Designing a helical minibinder against depactin

The target is depactin from Asterias, with the sequence: PQSGTALDENVKEEIRAFKMDQSKVKVPWMLLEIVQNDDRIDVVKVTKKAGPSDNLETLREELKQREVVYFVLDYEPSEEKRAKHNIPKGKTYPLTCFWSMETANIKLKMKYSSTVGTLKSATSTLKTYLEAHDFDDLSEEAIGDKIKNF

The starting binder has the sequence: DDDRDEERDARRFYERLARRIDRLRRRLRDARDRGDRRRRRRLLRRLDRLLRAAIEALRELVRNPRIPDDLRDFFRAEIPRLEERERRIVREL

The predicted pose of the binder on its target:
Amino acid sequence: PQSGTALDENVKEEIRAFKMDQSKVKVPWMLLEIVQNDDRIDVVKVTKKAGPSDNLETLREELKQREVVYFVLDYEPSEEKRAKHNIPKGKTYPLTCFWSMETANIKLKMKYSSTVGTLKSATSTLKTYLEAHDFDDLSEEAIGDKIKNF
Amino acid sequence: DDDRDEERDARRFYERLARRIDRLRRRLRDARDRGDRRRRRRLLRRLDRLLRAAIEALRELVRNPRIPDDLRDFFRAEIPRLEERERRIVREL
């Protein structure tokens, strides 16, 4: 353990379910945050899951409200990107992201940055990891650069 | 123990920050080599923003008494180096 921050006991199963999820959610995503559990131990915990009314825009609104957060997303490329790279319709690419605003409080940046190893361990079945500091880092070009096997 | 955690977090934060800077510098060099002026300008702005954020972060770390003196001295020495890099980036913009 690189930071002394642990995983909430449910996170690994929640990531597994996310990857295998057959729900009706159009754009699957989840937020993960470092919180204190009942024993006052810092843990990485899933704090929000996309529901039926959620999409990429609601994810973006959540990110705007947070200095730092982790998230997972089952990314579906645009029609233009699919055509350019011969990607089958419906093909998705699950990814993990560390969102950290440049203006974020330094103690939060340090805490989340040092915990990325723990996050990656919990999300290792998702192939793509990226770090984003603004929405330019989450553009299709930026995501595509991280997904080597389009 | 809390001080050991704070030192470790600061070292890891700086290491990631340094890697981010190096990555952008490599991408900027590639854009220059290819003559891609639009991408070069975009990367210059991103690198300037990153350098300014790094300088501010290091200033905060220098003021953090839970971080050992030798590490704070290292951060303190890094600030003028990053400031010089940022000035060069601004001049190129």
């Amino acid at each position: 353990p690189q930071s002394g921050t642990a995983l909430d006991e449910n996170v690994k199963e929640e990531i597994r379910a996310f990857k295998m999820d057959q729900s009706k959610v159009k754009v699957p995503w989840m937020l993960l945050e470092i919180v204190q559990n009942d024993d006052r131990i810092d843990v990485v915990k899933v704090t929000k899951k996309a529901g039926p009314s959620d999409n990429l825009e609601t994810l973006r609104e959540e990110l705007k409200q947070r200095e730092v957060v982790y998230f997972v997303l089952d990314y579906e490329p645009s029609e233009e990107k699919r055509a350019k790279h011969n990607i089958p319709k419906g093909k998705t690419y699950p990814l993990t992201c560390f969102w950290s605003m440049e203006t974020a409080n330094i103690k939060l940046k340090m805490k989340y940055s040092s915990t990325v190893g723990t996050l990656k361990s919990a999300t290792s079945t998702l192939k793509t990891y990226l770090e984003a500091h603004d929405f330019d880092d989450l553009s299709e070009e930026a995501i595509g650069d991280k997904i080597k096997n389009f | 123990d809390d001080d050991r955690d704070e030192e470790r977090d600061a070292r890891r934060f700086y290491e990631r920050l340094a890697r981010r800077i190096d990555r952008l510098r490599r991408r900027l060099r590639d854009a220059r080599d290819r003559g891609d002026r639009r991408r070069r300008r975009r990367l210059l702005r991103r690198l300037d923003r990153l350098l300014r954020a790094a300088i501010e972060a290091l200033r905060e770390l220098v003021r953090n008494p839970r971080i050992p003196d030798d590490l704070r001295d290292f951060f303190r020495a890094e600030i003028p180096r990053l400031e010089e890099r940022e000035r060069r980036i601004v001049r190129e913009l």

None of these binders was made or tested, and all structures and binding outcomes are computed predictions.

1. The starting binder is the first template, the running best against which each design is compared. Binder Phe13, in helix 1, lies against target Ile106, Lys109 and Met110, while Leu61, in helix 2, touches Ile106 and Met110. The mutations are Phe13 to Leu and Leu61 to Phe. By the model, binding is about as likely as before, and the template stays. Phe61 keeps the same partners, but Leu13 loses Ile106, and binder Arg16 loses its hydrogen bond to target Ser113. This greasy patch seems to tolerate a swap of hydrophobic side chains.

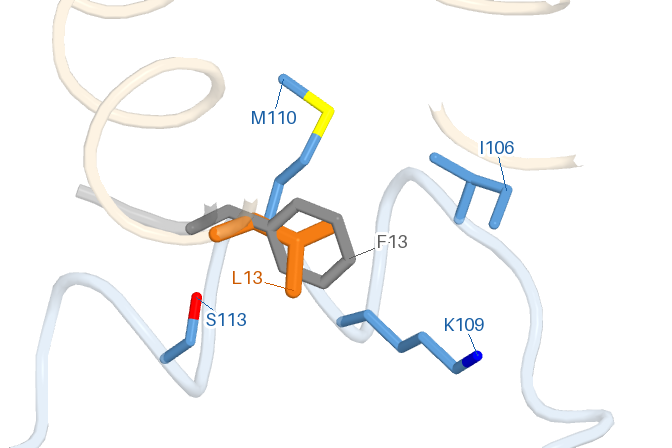
Phe13 to Leu beside target Ile106, Lys109 and Met110, with the old side chain gray, the new one orange and target residues blue. The close-ups each come from a single predicted structure, whose polar contacts are dashed; some don't hold up in repeat predictions, and the text doesn't count them.

2. Binder Arg16, in helix 1, hydrogen-bonds to target Ser113, touches Val116 and forms a salt bridge with Glu131. The mutation Arg16 to Met leaves the predicted chance of binding essentially unchanged and is not kept. Methionine rests against target Phe98, Ser113 and Glu131, so its packing may offset the lost polar bonds.

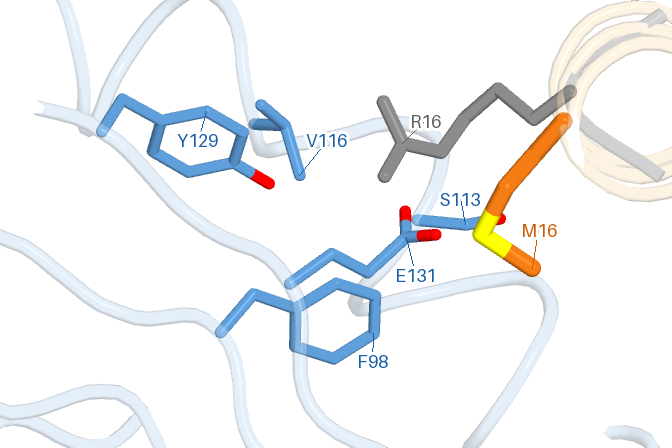
Arg16 to Met near target Phe98, Ser113, Val116 and Glu131.

3. In helix 2, binder Glu60 leans on target Ile106. With Glu60 to Gln, the model finds binding neither more nor less likely, so the template stands. Glutamine makes the same contact, suggesting that the charge matters little beside this nonpolar residue.

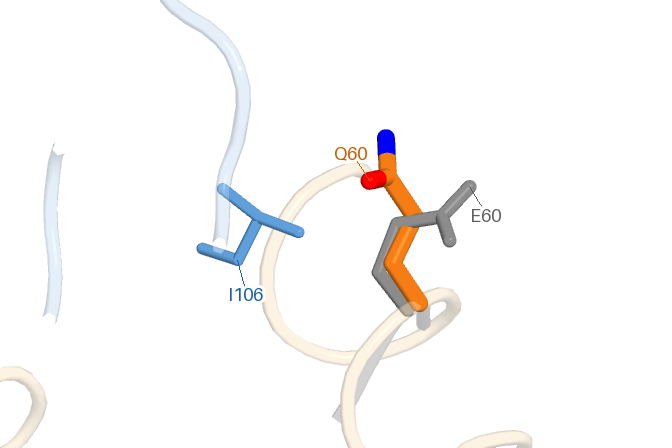
Glu60 to Gln beside target Ile106.

4. Binder Arg20, in helix 1, forms a salt bridge with target Glu102 and both touches and hydrogen-bonds to His133. Mutating Arg20 to His gives a design far less likely to bind, by the model, and it is discarded. No reliable binding arrangement emerges. Histidine, shorter and mostly uncharged, probably cannot replace arginine at these target loops.

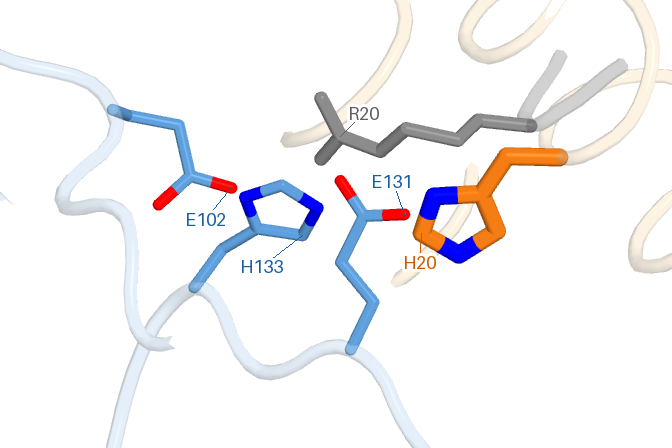
Arg20 to His with target Glu102, Glu131 and His133.

5. This design combines Arg8 to His and Asp9 to Gln in helix 1. Binder Arg8 grazes target Gln2, Ser3 and Gly4, while Asp9 touches Met110 and hydrogen-bonds to Ser114. Predicted binding is about level with the template, which is retained. His8 has no lasting contact, Gln9 keeps the packing without the hydrogen bond, and binder Arg46 gains a salt bridge to target Asp134. The lost contacts appear dispensable here.

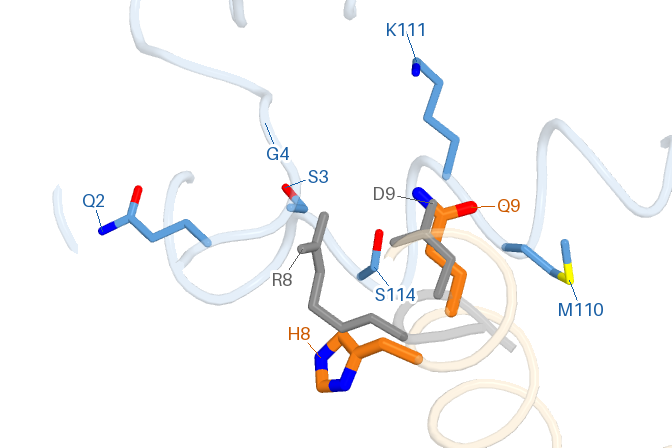
Asp9 to Gln and Arg8 to His near target Gln2, Ser3, Met110 and Ser114.

6. Binder Ala10, in helix 1, only brushes target Met110, whereas Arg20 engages Glu102 and His133. Ala10 to Ser with Arg20 to Tyr makes binding much less likely in the model, and both are dropped. Ser10 remains marginal. Tyr20 touches target His133 and hydrogen-bonds to Asp137, but the Glu102 salt bridge disappears and the binder shifts. Together with design 4, this suggests a need for positive charge at position 20, although the serine may contribute.

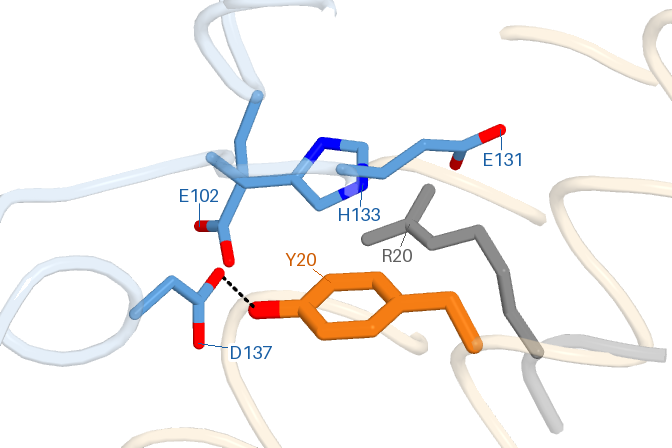
Arg20 to Tyr among target Glu102, His133 and Asp137.

7. The mutations are Asp5 to Arg, at a helix 1 position with no stable target contact, and Glu60 to Phe, beside target Ile106. The model rates this design more likely to bind, and it becomes the template. Arg5 hydrogen-bonds to the backbone of target Gln2, and Phe60 spreads across Ile106, Lys107 and Met110. Binder Arg46 gains target Asp134, while Asp9 loses Met110 and its Ser114 hydrogen bond, and Phe13 loses Ile106. Broader hydrophobic coverage and the new backbone bond are both plausible causes.

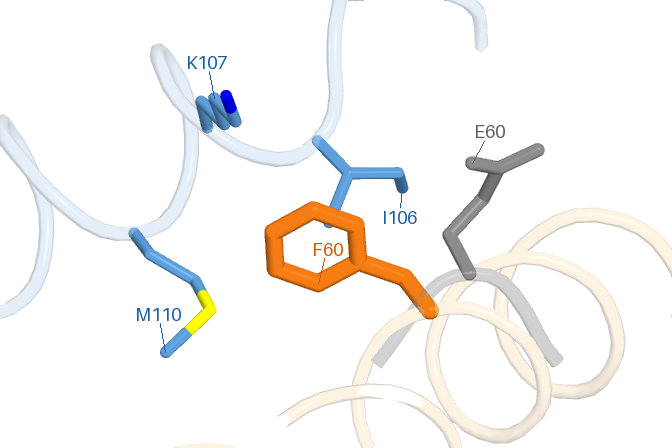
Glu60 to Phe beside target Ile106, Lys107 and Met110.

8. Binder Arg5 now bonds to the target backbone, and Arg46, in helix 2, pairs with target Asp134 and Asp137 and touches Asp136. After Arg5 to Gln and Arg46 to His, binding is predicted to be less likely, so both arginines stay. Gln5 merely touches target Gln2. His46 hydrogen-bonds to Glu102 and Asp134, probably a poor exchange for salt bridges on an acidic surface, though either mutation could be responsible.

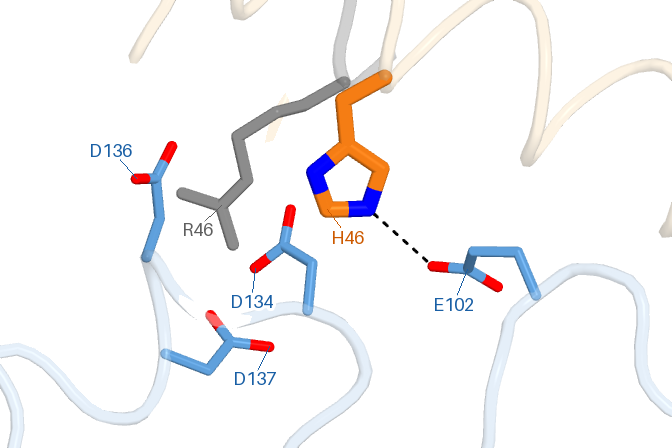
Arg46 to His near target Glu102, Asp134, Asp136 and Asp137.

9. In helix 2, binder Arg49 forms a salt bridge with target Asp134, and Glu56 lies against Ile106. Arg49 to Asn and Glu56 to Gln together lower the modelled likelihood of binding and are set aside. Neither new residue holds a contact with the target. The cost may come from the lost charge pair, the lost packing or both.

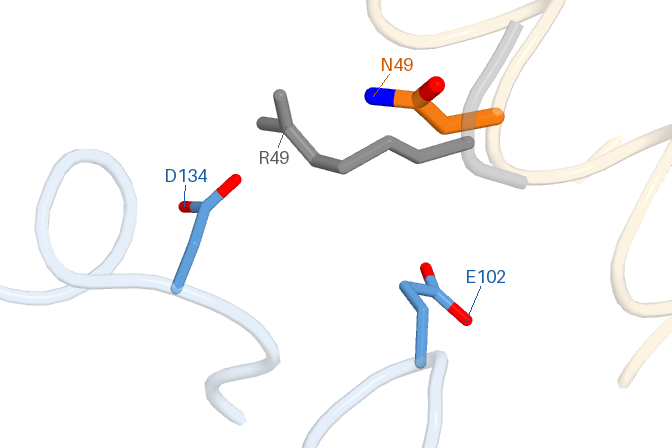
Arg49 to Asn near target Glu102 and Asp134.

10. Binder Arg16 still bonds to target Ser113 and Glu131. With Arg16 to Leu, the design is less likely to bind, by the model, and the template is unchanged. Leucine only skims Ser113. Unlike the longer, flexible methionine of design 2, it appears to give up the polar bonds without adding packing.

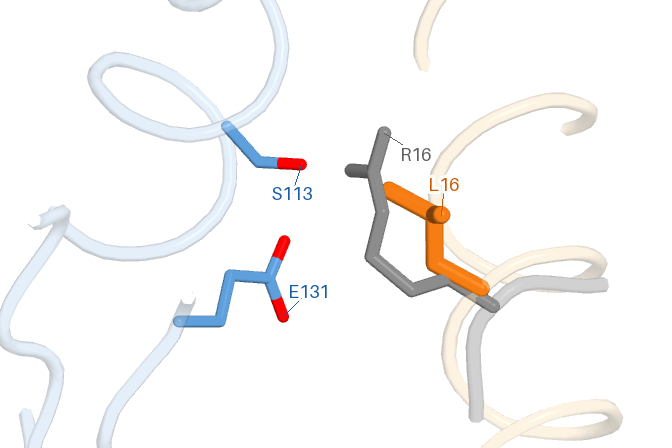
Arg16 to Leu near target Ser113 and Glu131.

11. Binder Leu50, in helix 2, makes only glancing contact with target Glu102. Leu50 to Ala makes predicted binding far more likely, and this design is the new template. Alanine hardly touches Glu102 either, but other contacts change. Binder Arg20 gains salt bridges to target Asp134 and Asp137 while losing its His133 hydrogen bond, Arg16 reaches Val116, and Arg49 releases Asp134. Removing bulk may let Arg20 settle among the acidic groups.

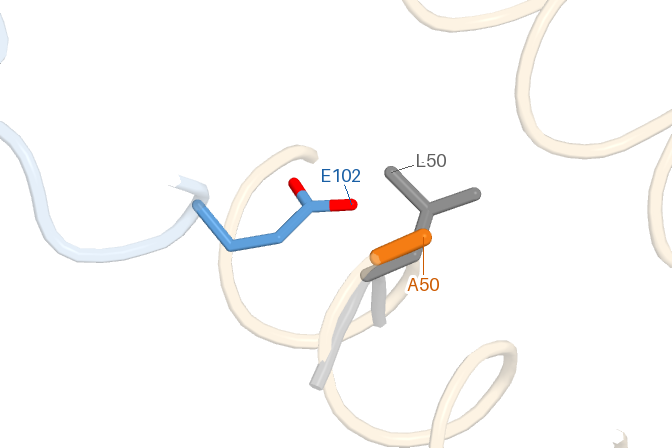
Leu50 to Ala beside target Glu102.

12. This design pairs Ala10 to Gly, at the edge of target Met110, with Phe60 to Leu, where the binder's ring covers Ile106 and Lys107. The modelled chance of binding falls sharply, and neither is adopted. Both new residues keep the same neighbors, and binder Asp9 and Arg12 gain contacts at target Ser114. However, binder Arg20 loses Asp134 and Asp137, and Leu61 loses Met110. Glycine may loosen the helix, or leucine may fill the patch less well.

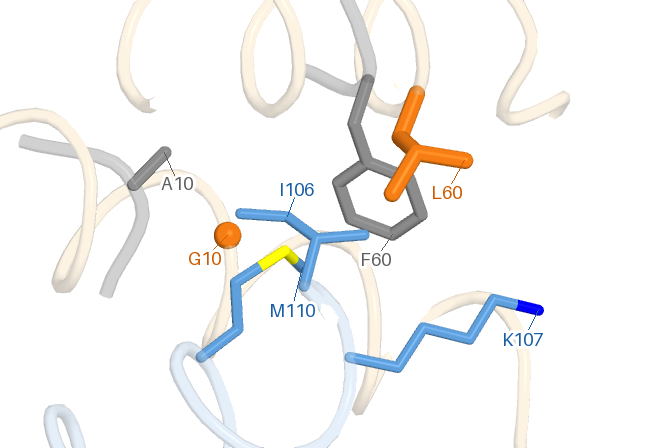
Phe60 to Leu and Ala10 to Gly with target Ile106, Lys107 and Met110.

13. Binder Arg16 contacts target Ser113, Val116 and Glu131, and Ala57, in helix 2, touches Ile106. Arg16 to Tyr with Ala57 to Pro is much less likely to bind, by the model, and is rejected. Tyr16 lies against target Phe98, Ser113 and Glu131 and hydrogen-bonds to His133, while Pro57 still touches Ile106. Binder Arg20 again loses Asp134 and Asp137. Proline may distort helix 2, but crowding by tyrosine cannot be excluded.

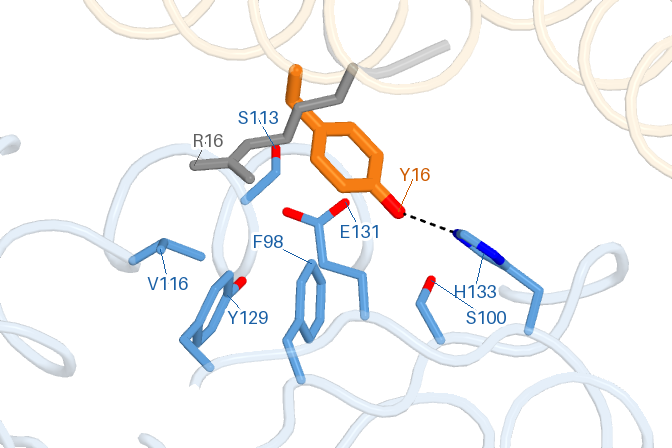
Arg16 to Tyr among target Phe98, Ser113, Glu131 and His133.

14. Binder Ala10 brushes target Met110, and Arg46 forms salt bridges with Asp134, Asp136 and Asp137. The mutations Ala10 to Leu and Arg46 to Leu leave binding far less likely in the model, so the template holds. The binder sits differently, and neither leucine keeps a target contact. Losing the positive charge that faces the aspartates is a likely cause.

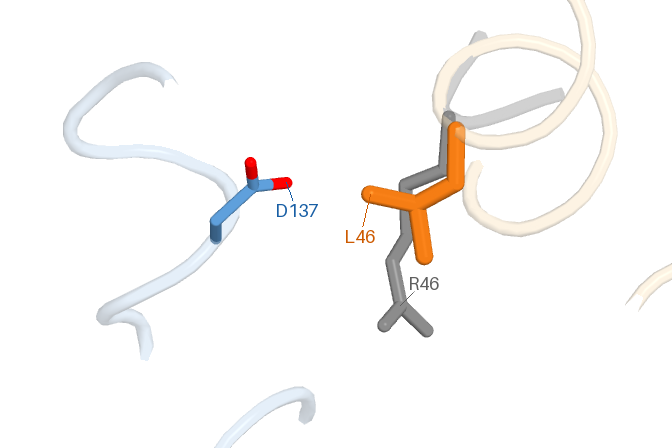
Arg46 to Leu near target Asp137, with the old binder laid onto the new pose.

15. Here Ala10 to Leu, beside target Met110, accompanies Arg12 to Leu, at a helix 1 position lacking a persistent contact. The model sees about the same chance of binding, and neither is carried forward. Leu10 grazes Met110, Leu12 stays free, and binder Phe13 loses target Ser113. Since Leu10 is tolerated here, the loss in design 14 probably arose mainly at position 46.

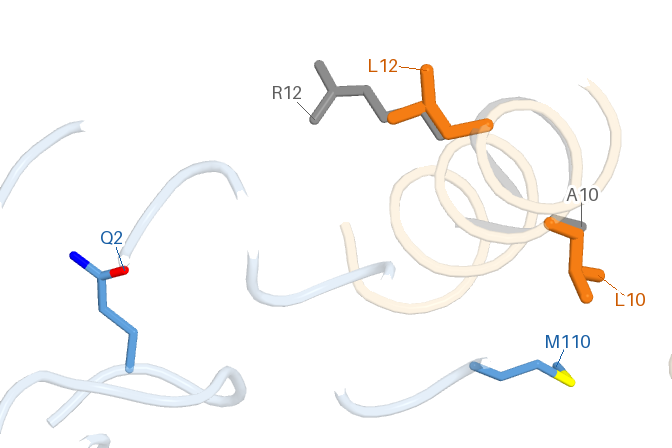
Ala10 to Leu and Arg12 to Leu near target Gln2 and Met110.

16. Binder Asp9 rests on target Ser114, while Arg42, in helix 2, just reaches Asp136. With Asp9 to Leu and Arg42 to Tyr, predicted binding becomes far less likely, and the design is dropped. Leu9 scarcely meets Ser114, Tyr42 lies against Asp136, and binder Phe60 gains target Met110. These contacts do not explain so large a loss, though removing a positive charge near the aspartates may matter.

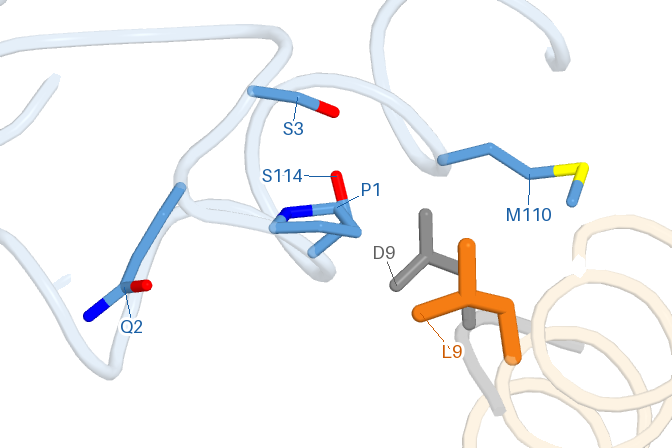
Asp9 to Leu near target Ser3, Met110 and Ser114.

17. The mutations are Arg12 to Ile and Arg16 to Met. Binder Arg12 has no firm contact, while Arg16 engages target Ser113, Val116 and Glu131. This design is more likely to bind, by the model, and replaces the template. Ile12 meets target Ser114, and Met16 nestles against Phe98, Ser113, Glu131 and His133. Binder Arg19 takes over the Glu131 salt bridge, while Phe13 loses Ser113. Packing seems to grow without sacrificing the charge pair. Met16 alone made no difference in design 2, so the gain may depend on Ile12 or on the altered template.

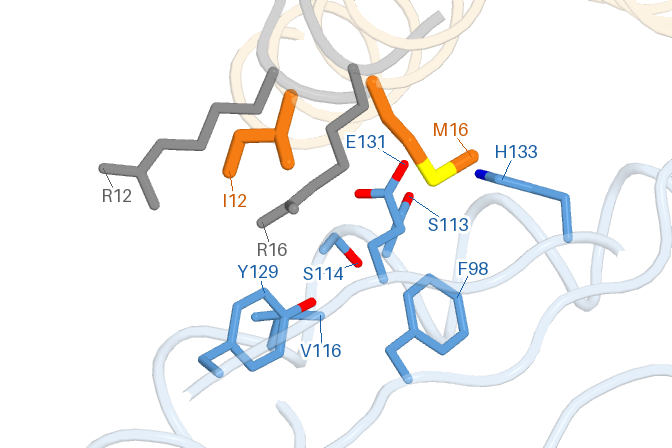
Arg16 to Met and Arg12 to Ile with target Phe98, Ser113, Ser114, Glu131 and His133.

18. Binder Phe13 covers target Ile106, Lys109 and Met110, and Ala50 sits lightly by Glu102. Phe13 to Ile with Ala50 to Leu greatly reduces the modelled likelihood of binding, and the template stays. Ile13 keeps the same partners and Leu50 presses against Glu102. Despite some new contacts elsewhere, binder Met16 loses target Phe98 and Ser113, and Glu56 loses Ile106. Design 11 points to the restored bulk at position 50, although isoleucine, which suits helices less well, may share the blame.

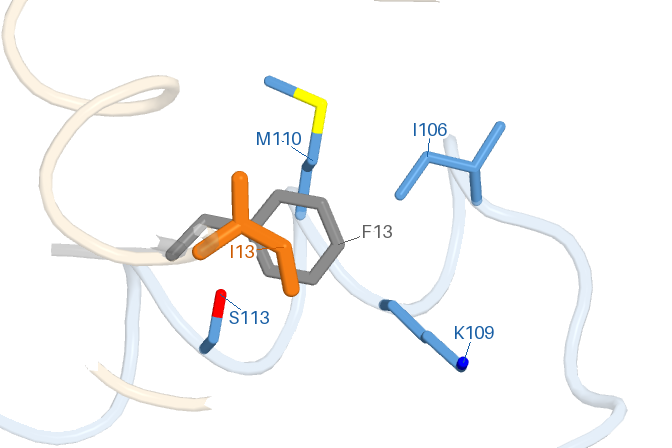
Phe13 to Ile beside target Ile106, Lys109 and Met110.

Design 17 is the best overall and is far more likely to bind than the starting binder, by the model. It carries Asp5 to Arg, Arg12 to Ile, Arg16 to Met, Leu50 to Ala and Glu60 to Phe.

Its sequence is: DDDRREERDARIFYEMLARRIDRLRRRLRDARDRGDRRRRRRLLRRLDRALRAAIEALRFLVRNPRIPDDLRDFFRAEIPRLEERERRIVREL

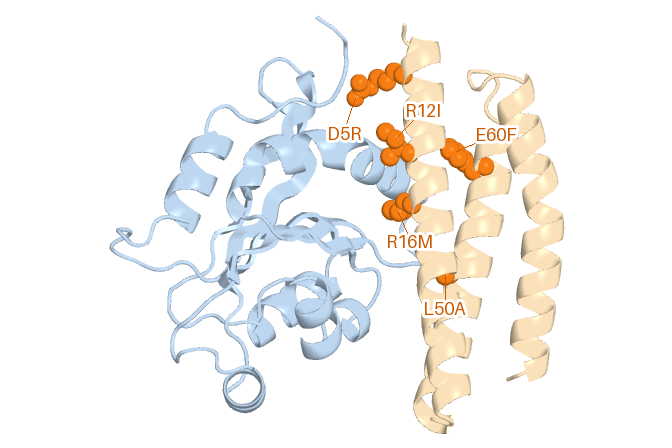
The final complex, with the target pale blue, the binder pale orange and side chains that differ from the start as orange spheres.

The predictions favor a binder that covers a hydrophobic patch and supplies positive charge to the acidic surface nearby. Binder Phe13, Phe60 and Leu61 provide nonpolar cover around target Ile106 and Met110. Methionine at position 16 reaches target Phe98, with Ile12 beside Ser114, Arg19 paired with Glu131 and Arg5 bonded to the backbone of Ser3.

On the acidic side, the predictions favor long, positively charged side chains: binder Arg20 for target Glu102, Asp134 and Asp137, and Arg46 for Asp134, Asp136 and Asp137. Binder Arg27, Arg39 and Arg42 add further salt bridges. Position 50 does best small, as alanine.

The model disfavors replacing Arg20 or Arg46 with neutral residues and placing leucine at position 16 or 50. Glycine and proline within the helices are also best avoided, although each appears only alongside another mutation.